# A nanobody on the strands of a CUB domain

A tyrosine lies amid the strands of this binding site, with phenylalanines, an arginine and a glutamate nearby. The target is a primate CUB domain-containing protein, and the binder is a 117-residue nanobody. All structures and binding effects described here are computed, and none is measured.

Target sequence: MRLSRAFAWPLLCSIATTVKAPFATAPSDCGGHYTDEYGRIFNYAGPKTECVWIIELNPGEIVTVAIPDLKGFACGKEYVEVLDGPPGSESLDRICKAFSTFYYSSSNIITIKYSREPSHPPTFFEIYYFVDAWSTH

Starting nanobody: EVQLVESGGGLVQPGGSLTLSCAASGFTVSDNGMAWYRQAPGKKRELVAFIYDSGGTAYMDSVKGRFTISRDNAKNSVYLQMNSLRAEDTAVYYCAAFLLSGRAPSWGQGTLVTVSS

A model of the two together, with the target as the first chain:
Amino acid sequence: MRLSRAFAWPLLCSIATTVKAPFATAPSDCGGHYTDEYGRIFNYAGPKTECVWIIELNPGEIVTVAIPDLKGFACGKEYVEVLDGPPGSESLDRICKAFSTFYYSSSNIITIKYSREPSHPPTFFEIYYFVDAWSTH
Amino acid sequence: EVQLVESGGGLVQPGGSLTLSCAASGFTVSDNGMAWYRQAPGKKRELVAFIYDSGGTAYMDSVKGRFTISRDNAKNSVYLQMNSLRAEDTAVYYCAAFLLSGRAPSWGQGTLVTVSS
Repeated sequence: MRLSRAFAWPLLCSIATTVKAPFATAPSDCGGHYTDEYGRIFNYAGPKTECVWIIELNPGEIVTVAIPDLKGFACGKEYVEVLDGPPGSESLDRICKAFSTFYYSSSNIITIKYSREPSHPPTFFEIYYFVDAWSTH
Repeated sequence: EVQLVESGGGLVQPGGSLTLSCAASGFTVSDNGMAWYRQAPGKKRELVAFIYDSGGTAYMDSVKGRFTISRDNAKNSVYLQMNSLRAEDTAVYYCAAFLLSGRAPSWGQGTLVTVSS
């Protein structure tokens, strides 16, 4: 059994030994709503072609998103998009190529969107988000 | 308990190089996201470089091509190689760990880098 990719439904197993929470991001559904001070978002590997993850922290906190090198993405067939706010907000970037940078919110909410053509299989990715150190604790 | 100890800071001339080290204990660096932040006087602490548990890296725009984050899993340590240093790079540099079990980053004490003629 492989933890990550065949989670299509569900019930894994891995021998996930002591899983050290927070676990908000470990198994990937197509989308979700995240409120922990930091987390990991893994791409959904199932049949849905459009997934939306909303990171909503406490008012006054700023979200930093680190998006890794998206090796293997097929431009024109899939992308990750970062929105500065809830769904429908201004797009900070739409990403389909290798890219190594950070995105910062202007408020306490960032939305991450993955979209692919139905005929193109999903590419695995892992995205980190965290509270700006100056806005918490 | 988690500890992060930075070292390698110092005074260097513009155009010079330094290597910062972050020795970690109480957790395994390769299992977690690790970062370097910096804070100049009177400014906010800013994220400089990040290394994923998978080994991928990301950088702030102003340091791309000049700084390299890396790790040595056998020494449980993270490094920041800084080349082509500029006066604007003067800051206290902090190592940070983003543990799966934590609710906030774990920080080291910082190491001062001064770039000056």

Residues are numbered sequentially along each chain, without an antibody numbering scheme. Each mutant is compared with the baseline, the best design so far.

## CDR2 and CDR3 on the strands

The first mutation changes Tyr52 to Phe in the binder's CDR2. The tyrosine rests against target Ala66, Pro68 and Tyr128 and hydrogen-bonds to the backbone of Ala66 and Ile67. The model reports improved binding, and this mutant becomes the baseline. Phe52 gives up the hydrogen bonds but extends its packing to target Ile67, Glu126 and Ile127, while binder Met60 meets target Phe102. The ring probably settles better without its hydroxyl.

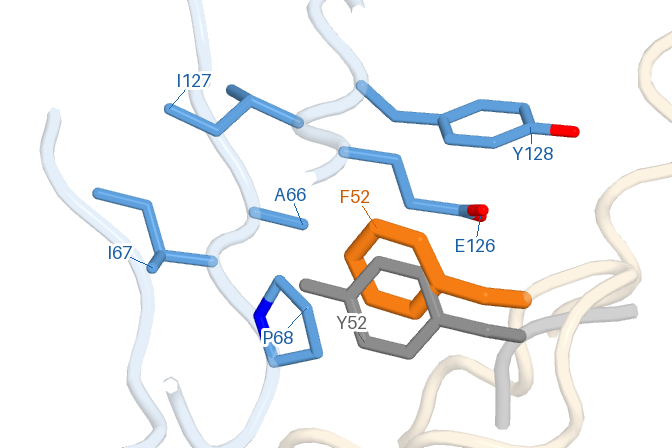
Tyr52 to Phe, with the old side chain gray, the new one orange, and target residues including Ala66, Pro68 and Tyr128 blue. Here and below, any dashes link polar atoms that lie close in one sampled model; only those that persist from model to model count as bonds in the text.

In CDR3, Leu99 to Ile alters a residue whose backbone hydrogen-bonds to target Tyr38. The mutant shows no predicted gain or loss, so leucine stays. Ile99 makes no lasting target contact, which suggests that this bond contributes little.

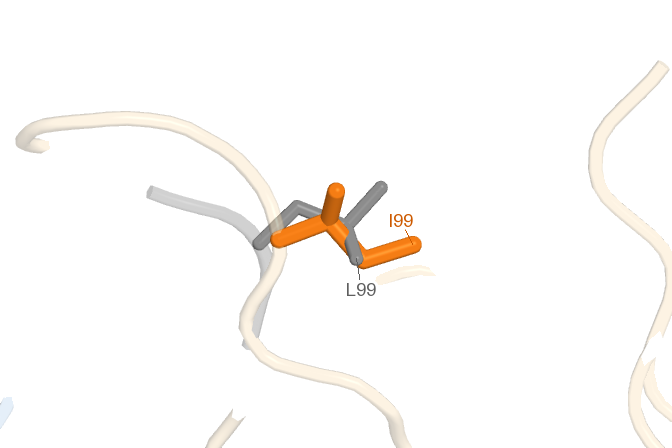
Leu99 to Ile, with no target residue near enough to draw.

Binder Phe52 to Leu replaces the ring lying against target Ala66 to Pro68 and Glu126 to Tyr128. The change seems to hurt modelled binding. Leucine reaches only Pro68, Glu126 and Tyr128, and a new salt bridge from binder Arg103 to target Glu37 apparently cannot compensate.

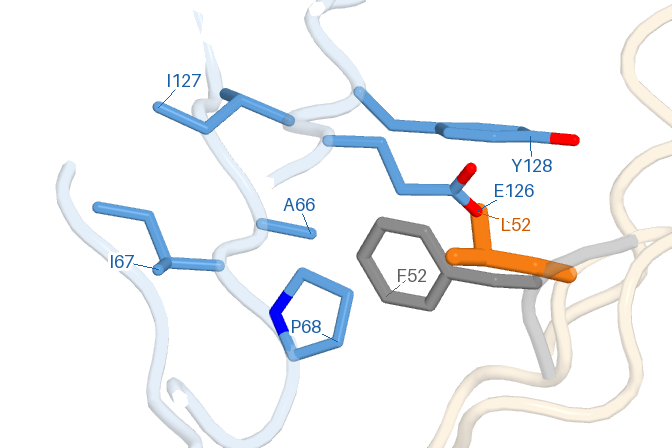
Phe52 to Leu beside target Ala66, Ile67, Pro68 and Tyr128.

## CDR2 around target Pro68

Gly56 to Ser adds a side chain where the binder has no persistent target contact. Relative to the baseline, the predicted interaction is stronger, and Ser56 is carried forward with Phe52. Serine only grazes target Asp69 and Ser100, so contacts explain little. It may steady the loop, being less flexible than glycine.

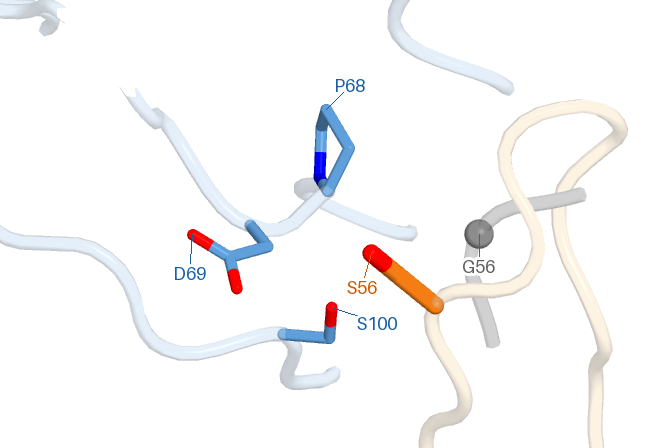
Gly56 to Ser near target Pro68, Asp69 and Ser100.

Binder Phe52 to Gln puts an amide in place of the ring touching target Ala66, Ile67, Pro68 and Tyr128. The model reports greatly impaired binding. Glutamine hydrogen-bonds to target Glu126 but leaves Ala66 and Ile67, so polar bonds appear a poor exchange for nonpolar packing here.

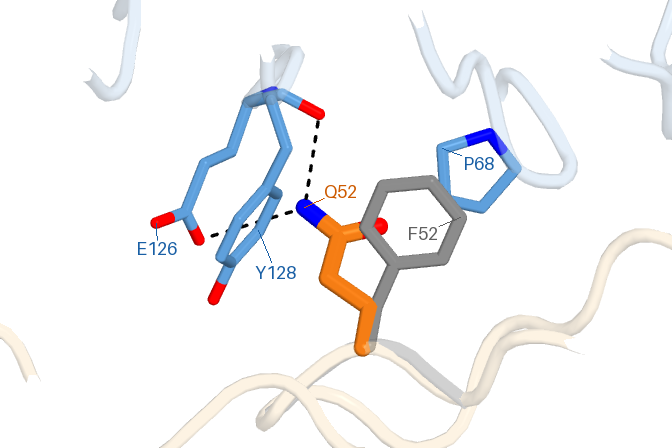
Phe52 to Gln with target Pro68, Glu126 and Tyr128.

Binder Ser56 to His enlarges the residue that brushes target Asp69 and Ser100. This mutant is predicted to bind far worse and is dropped. Histidine leans on target Pro68, while binder Tyr37 loses target Trp134. A ring here may disturb how the nanobody sits.

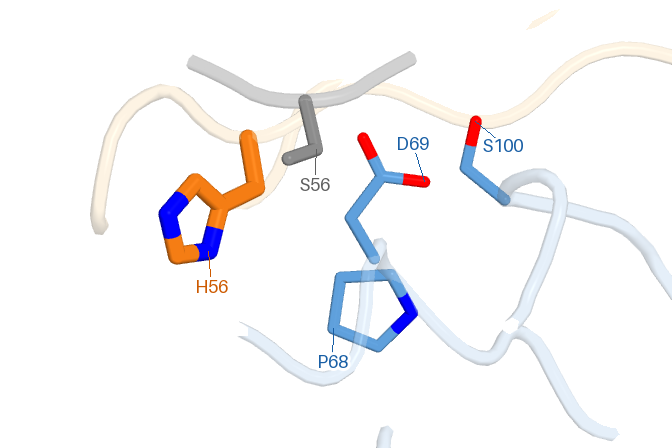
Ser56 to His near target Pro68, Asp69 and Ser100.

## The aromatic face and its rim

In CDR3, Phe98 to Trp expands a ring lying on target Tyr38, Tyr128 and Phe130. The change seems to do little to predicted binding, and Phe98 stays. In a shifted pose, tryptophan trades Tyr128 for target Ala133 and a hydrogen bond to the Val131 backbone. Gains and losses plausibly cancel.

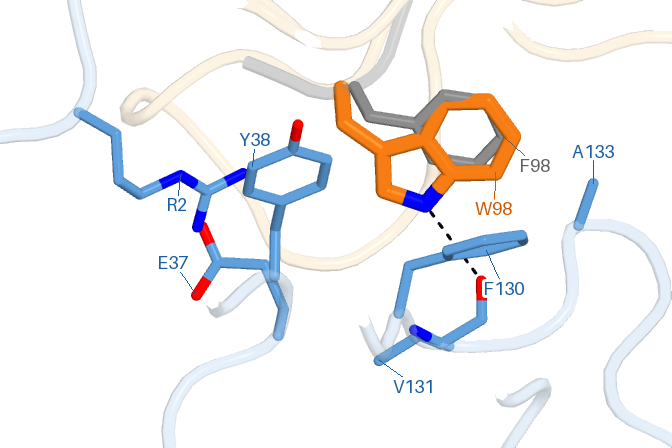
Phe98 to Trp with target Tyr38, Phe130, Val131 and Ala133.

Binder Ser56 to Phe replaces the serine lightly touching target Asp69 and Ser100. The computed interaction is weaker than the baseline's. Phenylalanine contacts target Pro68 and Asp69, but binder Phe52 loses target Ile67, and binder Gly33 loses its backbone hydrogen bond to target Tyr128. As with histidine, bulk seems to cost contacts elsewhere.

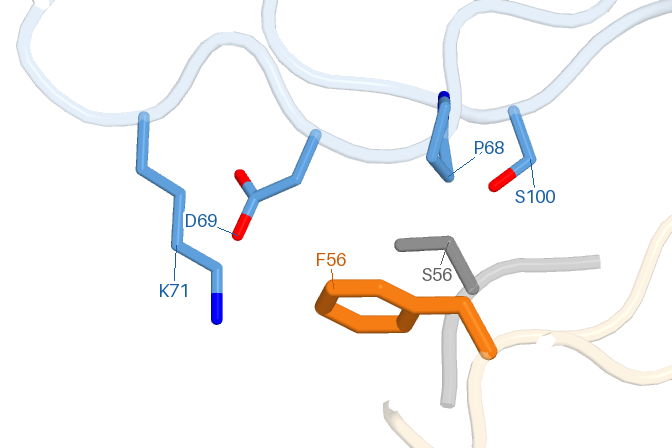
Ser56 to Phe with target Pro68, Asp69, Lys71 and Ser100.

In CDR2, Phe50 to Tyr adds a hydroxyl to a ring set among target Phe102, Tyr128 and Phe130. The model predicts severely impaired binding. The pose moves, and both Tyr50 and binder Gly33 lose their contacts with Tyr128. This aromatic cluster probably accommodates a polar hydroxyl poorly.

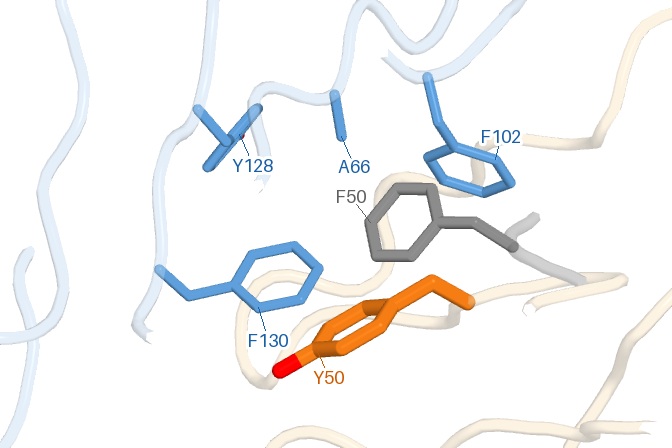
Phe50 to Tyr among target Ala66, Phe102, Tyr128 and Phe130.

Binder Phe50 to Leu puts a smaller nonpolar side chain into the same cluster. The mutant is expected to bind worse and is set aside. Leucine retains only target Phe102, suggesting that hydrophobicity without the ring's reach is insufficient.

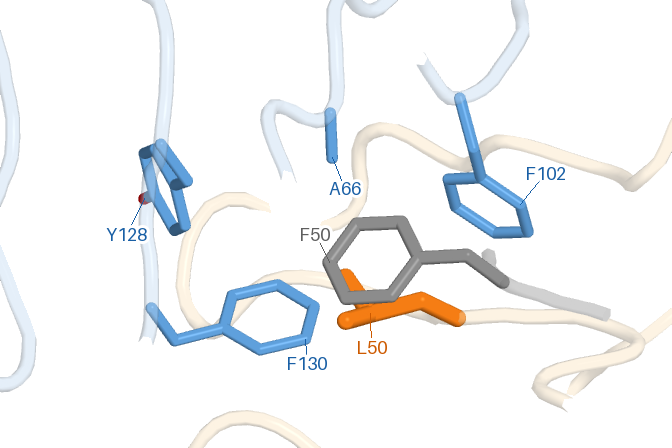
Phe50 to Leu among target Phe102, Tyr128 and Phe130.

Binder Phe52 to Leu, now in the presence of Ser56, removes the ring from target Ala66, Ile67, Pro68 and Tyr128. The change seems to hurt predicted binding badly. Leucine keeps Pro68 and Tyr128, but binder Gly33 loses its hydrogen bond. Incomplete filling near Ala66 and Ile67 is a likely cause.

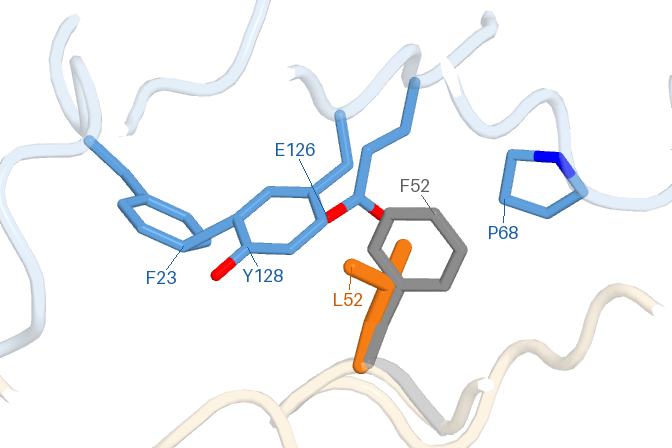
Phe52 to Leu with target Pro68, Glu126 and Tyr128.

## The charged edge and neighbouring rings

In CDR3, Arg103 to Ala removes the side chain that forms a salt bridge with target Asp36. Relative to the baseline, the modelled interaction is weaker. Alanine merely skims target Glu37 and Tyr38, so this acidic loop appears to favor a long, positive partner.

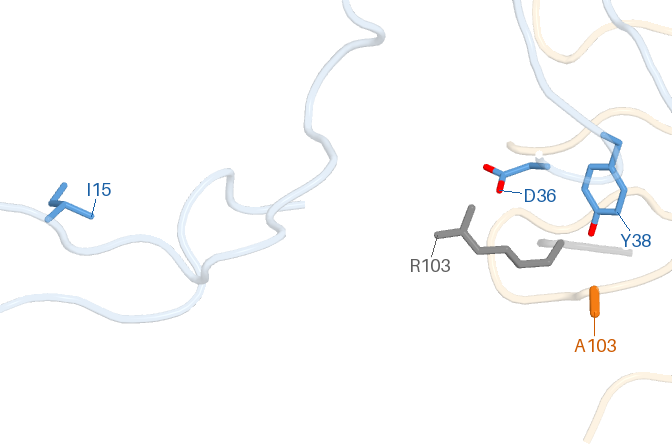
Arg103 to Ala near target Asp36 and Tyr38.

In CDR2, Asp53 to Pro removes a carboxylate that pairs with target Arg40 but also lies near the negative Glu126. The model reports greatly improved binding, and Pro53 joins the baseline. Proline rests on target Tyr128, and binder Phe98 gains a backbone hydrogen bond to Arg40. Relief of repulsion, new packing and a stiffer loop may all contribute.

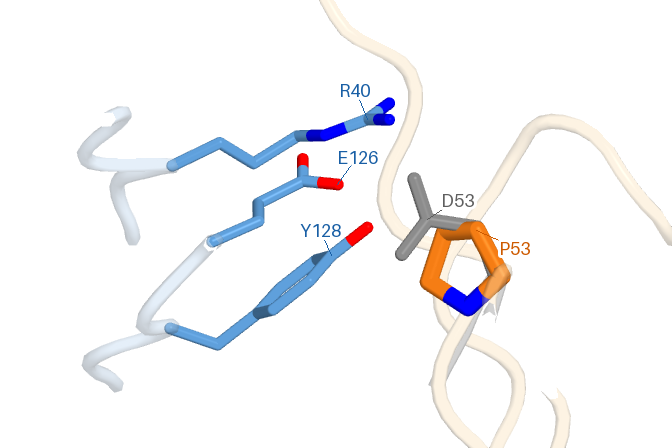
Asp53 to Pro with target Arg40, Glu126 and Tyr128.

With Pro53 alongside, binder Phe52 to Leu again replaces the ring on target Ala66, Ile67, Pro68 and Tyr128. The mutant is predicted to bind far worse and is discarded. Leucine loses Ala66 and Ile67, the pose shifts, and CDR1 residues Asp31, Asn32 and Gly33 lose hydrogen bonds to the target. The ring may therefore help position the neighbouring loop.

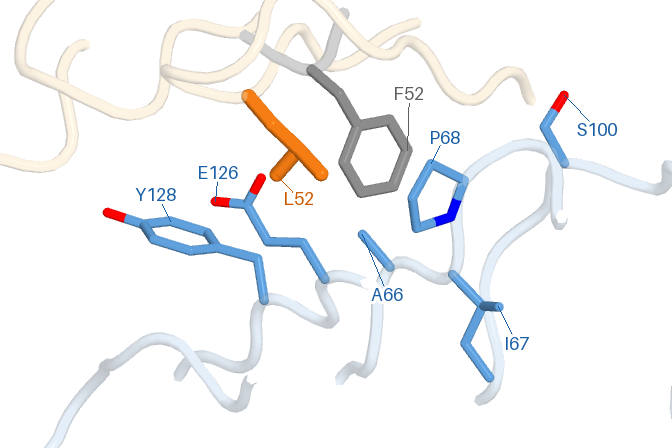
Phe52 to Leu beside target Ala66, Ile67, Pro68 and Tyr128.

Binder Phe50 to Met substitutes a flexible chain for the ring now touching target Ala66, Phe102, Tyr128 and Phe130. In the model, the change seems to hurt binding greatly. Methionine touches the same residues, so its partners do not explain the result, although binder Thr57 loses its backbone hydrogen bond to target Ser100. A flat, rigid ring may fit these aromatics more closely.

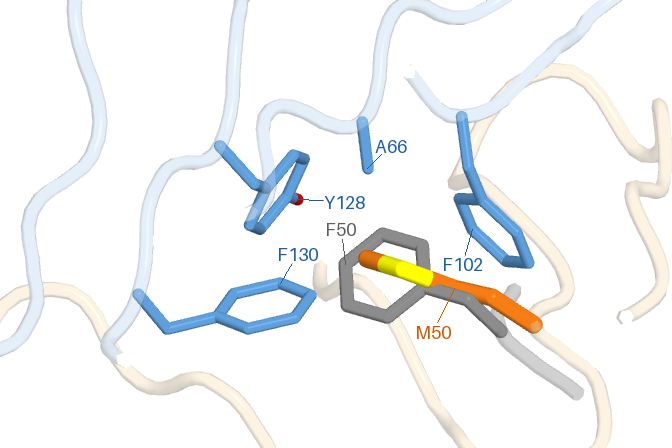
Phe50 to Met among target Ala66, Phe102, Tyr128 and Phe130.

Binder Pro53 to Tyr exchanges the compact residue on target Tyr128 for a large aromatic one. The predicted interaction is weaker than the baseline's, so proline stays. Tyrosine makes only glancing contact with target Arg40, Glu126 and Tyr128. Since it too is uncharged, proline's shape or rigidity probably matters beyond the removal of charge.

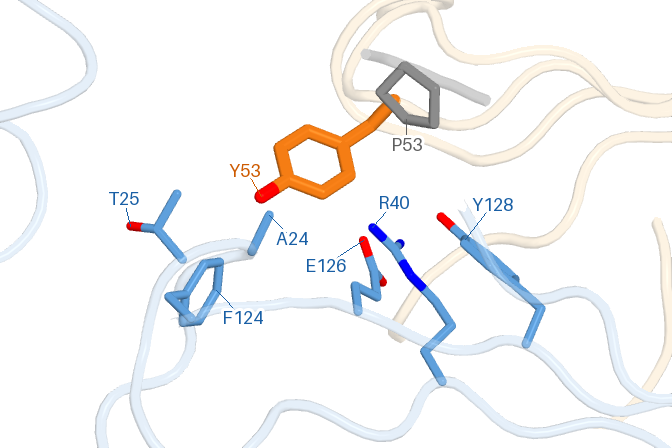
Pro53 to Tyr near target Arg40, Glu126 and Tyr128.

## The whole interface

The best design carries Tyr52 to Phe, Gly56 to Ser and Asp53 to Pro. It is predicted to bind far better than the starting nanobody, with a confidently modelled interface.

Final nanobody: EVQLVESGGGLVQPGGSLTLSCAASGFTVSDNGMAWYRQAPGKKRELVAFIFPSGSTAYMDSVKGRFTISRDNAKNSVYLQMNSLRAEDTAVYYCAAFLLSGRAPSWGQGTLVTVSS

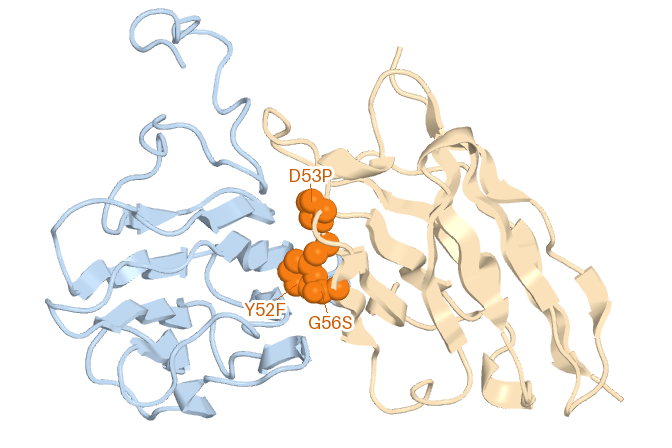
The final complex, with the target pale blue, the binder pale orange, and side chains that differ from the start as orange spheres.

The predictions favor a nonpolar CDR2 core around target Tyr128. Binder Phe50 lies among the target's aromatic rings, Phe52 covers the stretch from Ala66 to Pro68, and compact, neutral Pro53 sits against Tyr128 itself. Around this core, they favor a small serine at binder position 56 and arginine at 103 facing target Asp36. Binder position 98 accepts Phe or Trp, and position 99 accepts Leu or Ile.

The same predictions argue against adding a hydroxyl or removing the ring at binder positions 50 and 52, placing aspartate or tyrosine at 53, introducing a bulky ring at 56, and trimming Arg103 to alanine.